Substitutions in a minibinder against a DUF3303 domain-containing protein

A lone lysine supplies the only positive charge in the site considered here, a largely helical surface of a DUF3303 domain-containing protein from the FCB group of bacteria. An 87-residue minibinder meets this target mainly through its strands. All the structures and binding effects described come from computation, and none has been measured.

Target sequence: MWTHSNQEAVMKFLVKWSINEEQWLPVLKVFSSMTPEQRADTGDNVKLIGRWHETASKTGVAIMETTDLAALDRYLNQWNPLMKVEVAPVLDDEETAALAKGVLADHNH

Starting binder sequence: SVKLIEPHPGFDMDALREVHRLVKSAEPKSPKEAAKKLEEAVREEVAKRGLTLRNMKVIPAEDKKTYFVMAEVDGKAVLLELNLDEN

A model of the two together, with the target as the first chain:
Amino acid sequence: MWTHSNQEAVMKFLVKWSINEEQWLPVLKVFSSMTPEQRADTGDNVKLIGRWHETASKTGVAIMETTDLAALDRYLNQWNPLMKVEVAPVLDDEETAALAKGVLADHNH
Amino acid sequence: SVKLIEPHPGFDMDALREVHRLVKSAEPKSPKEAAKKLEEAVREEVAKRGLTLRNMKVIPAEDKKTYFVMAEVDGKAVLLELNLDEN
């Protein structure tokens, strides 16, 4: 029986961005001028899992975790004046496997 | 020194020079204090010019002398670079 020790649900998000031609080199200068700690700092209640850059296309992707969507939005809004940002919820392998079992059970009624 | 990396018609080099002067004259004692003064100076200059400011972030660079400001002024992206050890 589950007790009253509730955990806030941690959700994972795929964040994709695209930087305009006019702003790419300036944004790159800002990023390269930050410390590693500054680059990892996504604000309170947002954890950066990983971030990958495709500089040839001026794009990138990141996986971020949060229990507070507003916190993620506040972080992303600091950057979105300079780039287009897309955000989607995602599941890891284990979460997807658990979901799939439920879906298949429903279809087998 | 100062640079207006992403130009904005209402927030020009004269505005940026005034922000630079204000922050330097405050003689901030740390990057945190400098960033706070820079934020205040940008808000004041934007307001003085009748512009709207949103989503401002001040980033002290690793060298602790260069500061970037990213913001949206009247719906347009603004990116500023200030170096507090240079005129």

Substitutions are always in the binder. Each mutant is made from, and compared with, the best design so far, which at first is the starting design.

Mutant 1. Binder Glu62, in a loop, rests against target Thr35 and shares a backbone-to-backbone hydrogen bond with target Ser33. Were the binder to carry E62L, how would it fare?

Result: Likely worse than the starting design. Leu62 keeps the hydrogen bond and lies against target Ser33, Met34 and Thr35, while binder Glu6 gains a hydrogen bond to target Gln23. However, binder Lys57 and Glu72 lose their packing against target Gln78 and Pro81, respectively. Accommodating leucine may shift the binder at the expense of contacts elsewhere.

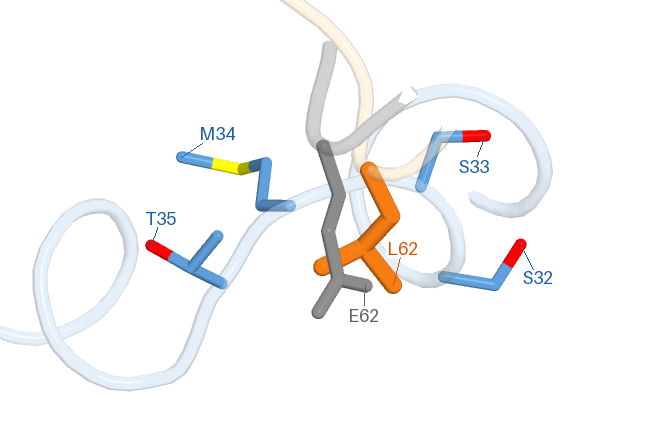
E62L beside target Ser33, Met34 and Thr35, with the old side chain gray, the new one orange and the target's residues blue. These views use one predicted model apiece and draw its polar contacts as dashes; only those that persist from model to model count as bonds in the text.

Mutant 2. On the binder's third strand, Phe68 sits against target Val30 and Ser33, and Ala71 grazes target Pro81. What is the impact of F68M/A71K on binding strength?

Result: Predicted binding strength falls sharply, and the binder can no longer be placed reliably. Losing the aromatic ring or adding a long, charged side chain could each be responsible.

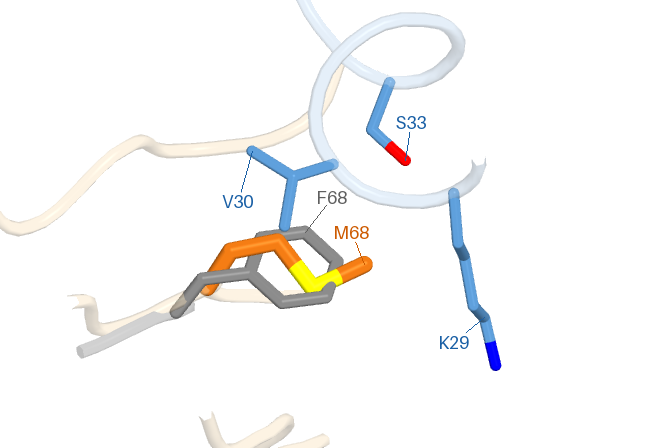
F68M with target Lys29, Val30 and Ser33.

Mutant 3. Binder Ile59, on the second strand, contacts target Met34, while Ala61 in the following loop just reaches target Ser33. If I59G/A61P were made, would binding suffer?

Result: Yes, it is predicted to suffer badly, with no dependable bound arrangement. Glycine removes a hydrophobic side chain and proline constrains the backbone, but their effects cannot be separated here.

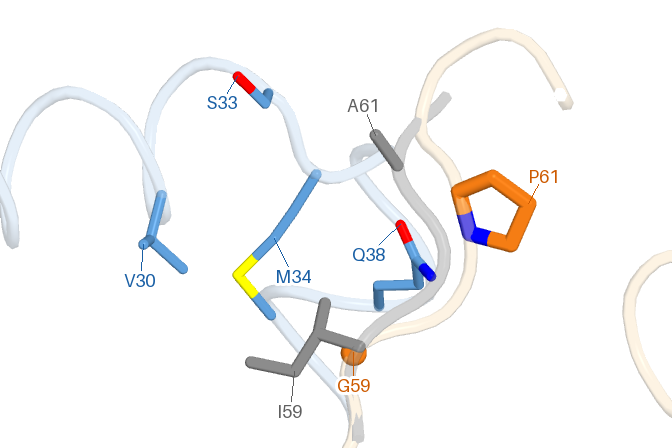
I59G/A61P laid onto the earlier design's pose, near target Val30, Ser33, Met34 and Gln38.

Mutant 4. The ring of binder Phe68 covers target Val30 and Ser33. What is the expected effect of F68S?

Result: It is expected to diminish binding greatly, and the complex becomes uncertain. This substitution comes alone, so the loss traces to position 68. A small, polar serine probably cannot replace the ring's broad nonpolar surface.

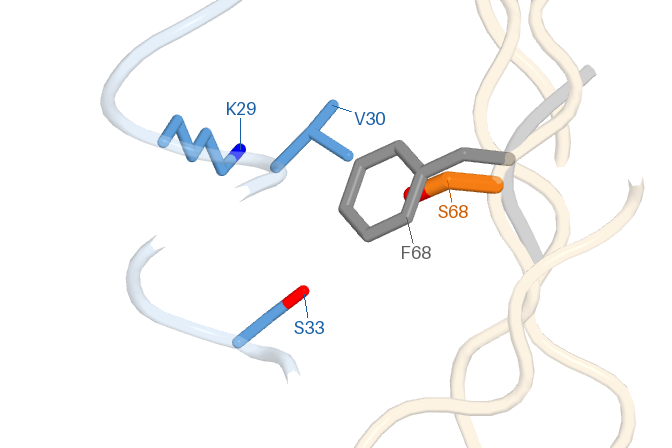
F68S with target Lys29, Val30 and Ser33.

Mutant 5. Binder Glu6, on the first strand, brushes target Glu22 and Gln23, and binder Ala71 makes only marginal contact with target Pro81. Could E6D/A71S cost the binder some of its grip?

Result: No, the modelled grip stays about as before, and the starting design is retained. Asp6 forms a hydrogen bond to target Gln23, and Ser71 remains at the margin. The new bond may gain little because both partners could otherwise bond to water.

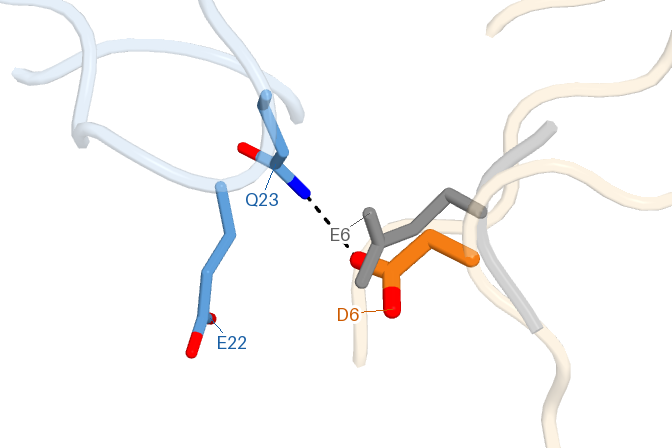
E6D with target Glu22 and Gln23.

Mutant 6. Binder Glu6 skims target Glu22 and Gln23, while Lys57, on the binder's second strand, leans on target Gln78 and hydrogen-bonds to it. How would a binder carrying E6L/K57Q fare?

Result: Likely on par with the starting design, and the pair is not kept. Leu6 settles against target Gln23 and Pro26, and binder Phe68 reaches target Lys29. Gln57 still touches target Gln78 but lacks the hydrogen bond. A gain may offset a loss, or both changes may matter little.

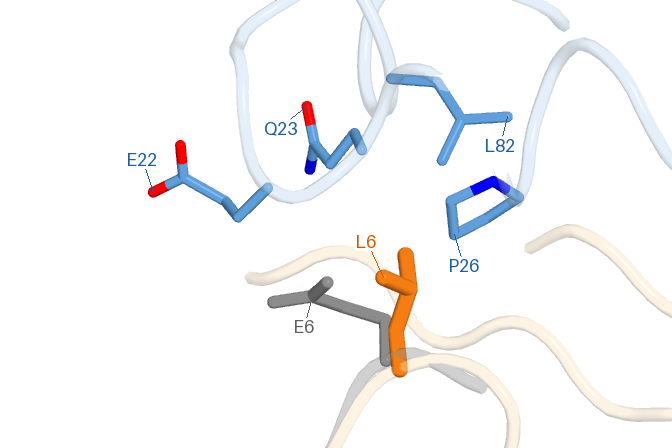
E6L with target Glu22, Gln23, Pro26 and Leu82.

Mutant 7. Binder Ile5, on the first strand, rests on target Pro26, and binder Phe68 on target Val30 and Ser33. How does I5H/F68L affect binding strength?

Result: Computed binding strength drops steeply, leaving no trustworthy structure to inspect. Given F68S, losing the ring is a plausible cause even though leucine is hydrophobic, but His5 may contribute.

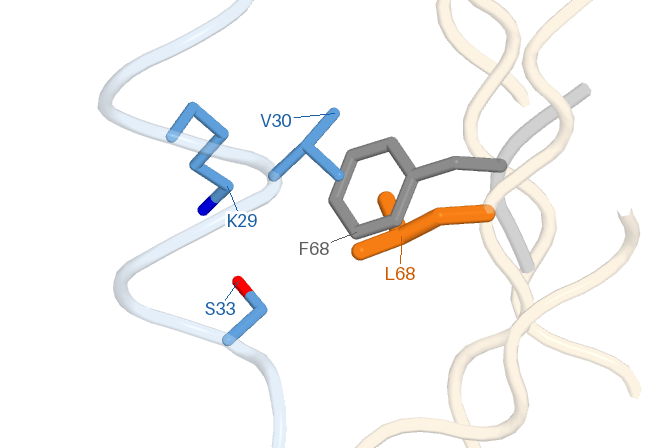
F68L with target Lys29, Val30 and Ser33.

Mutant 8. Binder Leu79, on the fourth strand, contacts target Pro26 and Val30, while binder Glu6 hardly meets target Glu22 and Gln23. If E6L/L79I were made, would binding suffer?

Result: No, binding is predicted to improve, and this becomes the best design so far. Leu6 lies against target Gln23 and Pro26. Ile79 keeps target Pro26 and trades Val30 for Leu82. Isoleucine, branched close to the backbone, suits strands and may fit this nonpolar patch better. E6L brought no net gain alongside K57Q, but neither substitution is tested alone, so the credit stays with the pair.

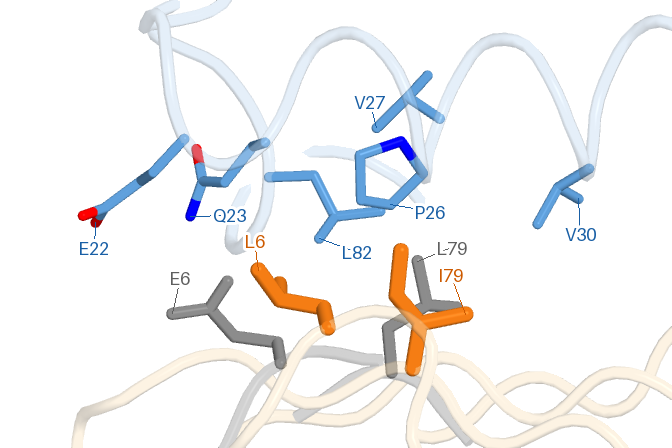
E6L/L79I with target Gln23, Pro26, Val30 and Leu82.

Mutant 9. Binder Lys37, in the second helix, has no lasting contact with the target, while Ala77, on the fourth strand, touches target Pro81. Could K37I/A77G loosen the binder's grip?

Result: No, the predicted grip tightens, and both substitutions are carried forward. Ile37 makes no lasting contact either, and Gly77 only grazes target Pro81 and Leu82, but binder Ile79 now also reaches target Val27 and Val30. Removing a methyl group may let the strand settle closer, although an indirect effect of Ile37 is possible.

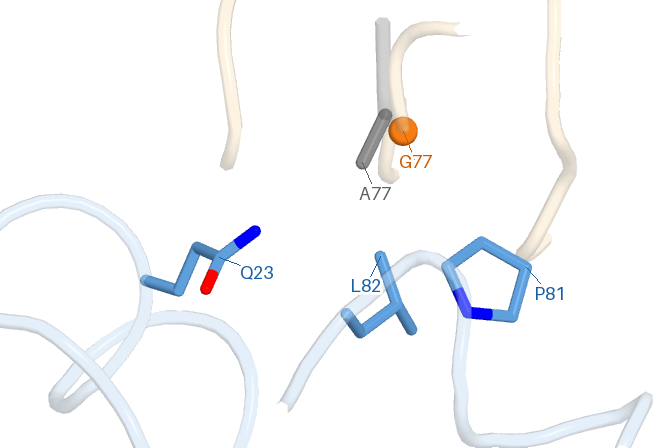
A77G with target Gln23, Pro81 and Leu82.

Mutant 10. Binder Phe68 now contacts target Lys29, Val30 and Ser33, and binder Ile79 nestles among target Pro26, Val27, Val30 and Leu82. What effect is expected from F68I/I79Q?

Result: Binding is expected to diminish greatly, and the binder's placement is uncertain. The pair removes the ring and brings a polar amide to a hydrophobic patch, and either change could undermine the interface.

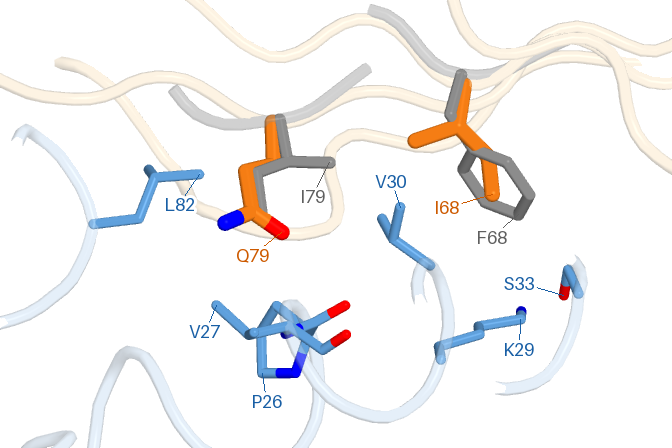
F68I/I79Q laid onto the earlier design's pose, near target Pro26, Val27, Lys29, Val30, Ser33 and Leu82.

Mutant 11. Binder Ile59 meets target Met34, and binder Ile79 occupies the patch around target Val27 and Val30. Were the binder to carry I59Y/I79M, how would it fare?

Result: Likely far worse than the best design so far. Met79 keeps the same partners, and Tyr59 touches target Met34 and Gln38 and hydrogen-bonds to target Gln78. Yet binder Glu62 loses its backbone bond to target Ser33, and binder Phe68 leaves target Lys29. The bulkier tyrosine may displace the neighboring loop, or flexible methionine may fit less firmly.

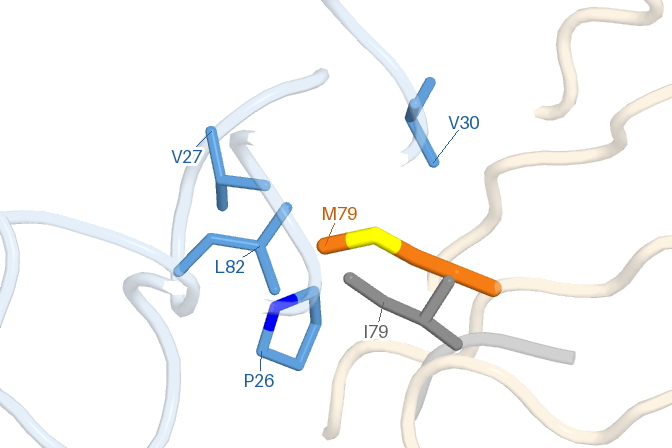
I79M with target Pro26, Val27, Val30 and Leu82.

Mutant 12. Binder Leu6 lies across target Glu22, Gln23 and Pro26. What does L6K do to binding strength?

Result: Predicted binding strength decreases greatly. Lys6 still touches target Glu22 and Gln23 and even forms a salt bridge with Glu22, but it loses Pro26. An exposed ion pair may be a poor exchange for nonpolar packing. That does not fully explain so large a drop, since earlier designs tolerate acidic residues here.

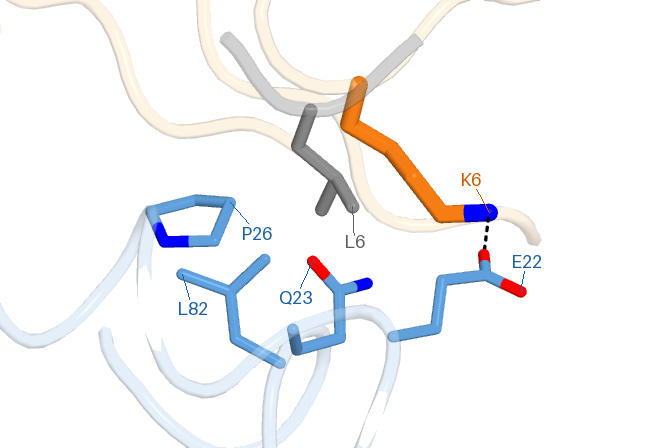
L6K with target Glu22, Gln23, Pro26 and Leu82.

Mutant 13. Binder Ile5 now touches both Pro26 and Lys29 of the target. If I5Y were made, would binding suffer?

Result: Yes, modelled binding suffers. Tyr5 keeps target Pro26 but loses Lys29, and the neighboring binder Leu6 also comes away from Pro26. The large ring probably crowds this part of the interface.

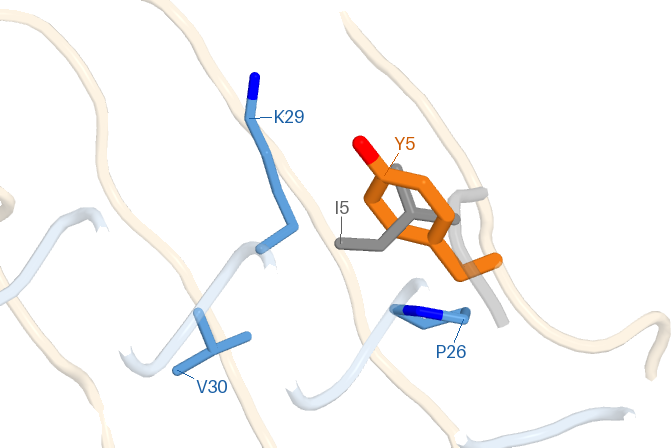
I5Y with target Pro26, Lys29 and Val30.

Mutant 14. Neither Glu40, in the binder's second helix, nor Leu80, on its fourth strand, contacts the target consistently. What is the expected effect of E40K/L80F?

Result: It is expected to diminish binding greatly. Neither new residue engages the target, while binder Lys57 gains a hydrogen bond to target Gln78 and binder Met70 reaches target Val30. These contacts do not explain the loss, which might arise within the binder's own fold.

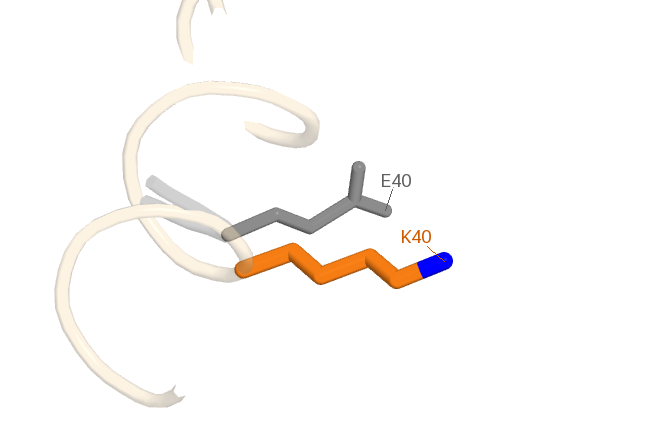
E40K, with no target residue close enough to be drawn.

Mutant 15. Binder Ile5 offers a nonpolar surface to target Pro26 and Lys29. Could I5D cost the binder some of its grip?

Result: No, the computed grip tightens, making this the best design so far. Asp5 gives up the packing and forms a salt bridge with target Lys29. That lysine already pairs with binder Glu81 but also lies near binder Lys3, so another negative charge plausibly eases the repulsion between the lysines.

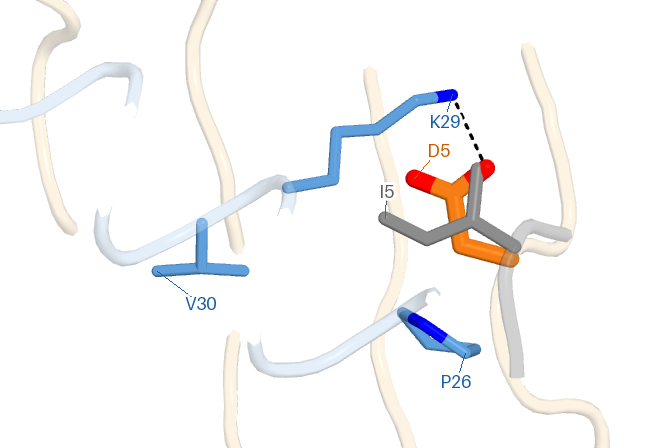
I5D with target Pro26, Lys29 and Val30.

Mutant 16. Binder Asp5 pairs with the charge of target Lys29. How would a binder carrying D5W fare?

Result: Likely worse than the best design so far. Trp5 lies against target Pro26 and Lys29 but cannot form the salt bridge. The bridges from binder Glu81 to target Lys29 and from binder Lys76 to target Glu22 also disappear. Binder Lys3 is no longer near target Lys29, but that relief and the new packing apparently fail to repay the lost ion pairs.

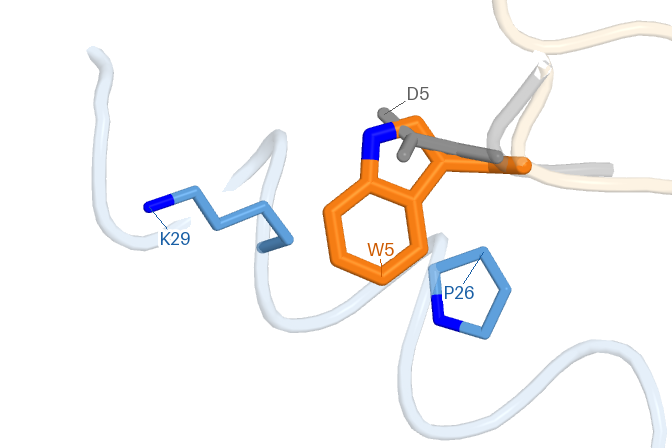
D5W with target Pro26 and Lys29.

Mutant 17. Binder Phe68 covers target Lys29, Val30 and Ser33, and Lys76, on the binder's fourth strand, forms a salt bridge with target Glu22. What is the impact of F68D/K76H on binding strength?

Result: Predicted binding strength falls a long way. Asp68 retains only target Val30, which binder Met70 now also touches, and His76 has no persistent target partner. A carboxylate against valine is probably costly, although the lost salt bridge may share the blame.

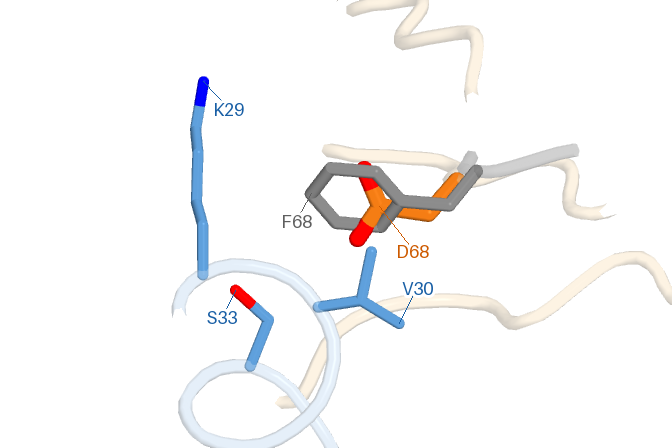
F68D with target Lys29, Val30 and Ser33.

Mutant 18. Binder Lys3, on the first strand, sits near the like charge of target Lys29. If K3R were made, would binding suffer?

Result: No, it is predicted to hold about steady, and the substitution is not kept. Arg3 leaves a positive charge near target Lys29, so any repulsion presumably persists.

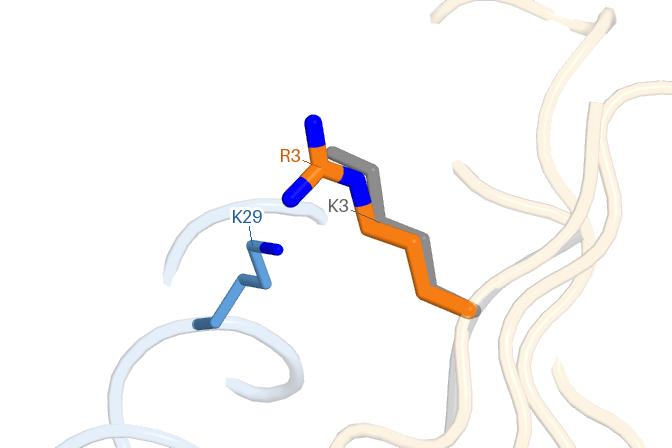
K3R with target Lys29.

The best design overall is mutant 15, which carries I5D/E6L/K37I/A77G/L79I. It is predicted to bind far better than the starting design, and its interface is modelled with confidence.

Final binder sequence: SVKLDLPHPGFDMDALREVHRLVKSAEPKSPKEAAKILEEAVREEVAKRGLTLRNMKVIPAEDKKTYFVMAEVDGKGVILELNLDEN

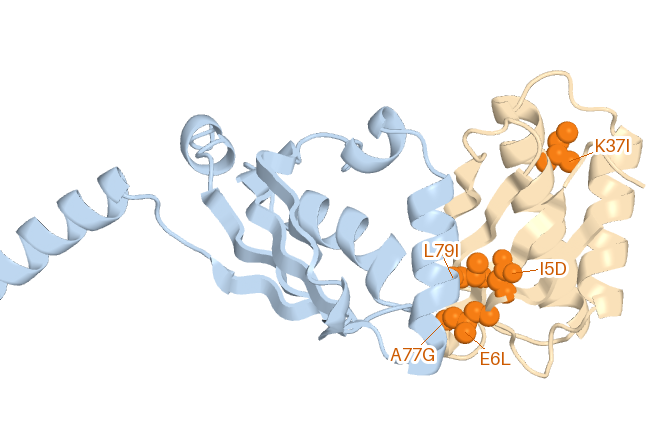
The whole final complex, with the target pale blue, the binder pale orange and the side chains that differ from the start as orange spheres.

Against this target, the predictions favor a hydrophobic center bordered by complementary charges. The center has binder Phe68 over target Lys29, Val30 and Ser33, and binder Ile79 among target Pro26, Val27, Val30 and Leu82. Binder Leu6 extends the cover over target Pro26 and is strongly preferred to lysine. Ile79 and the small Gly77 are each supported only as part of a pair. At the border, binder Asp5 and Glu81 pair with target Lys29, and binder Lys76 with target Glu22, while lysine and arginine serve about equally at binder position 3.

The favored design also keeps binder Ile59 against target Met34, and the backbone hydrogen bonds from binder Pro60 and Glu62 to target Gln38 and Ser33. Binder Met70 lies on target Trp79 and Leu82, though no mutant tests it.

The predictions argue most consistently against replacing binder Phe68: every mutant lacking it fares far worse, although only serine is tried alone. They also disfavor large aromatic rings at binder position 5, leucine at 62, and the paired changes that remove Ile59 or Ile79. A new contact needs weighing against those lost elsewhere, and even substitutions away from the interface can carry a large predicted cost.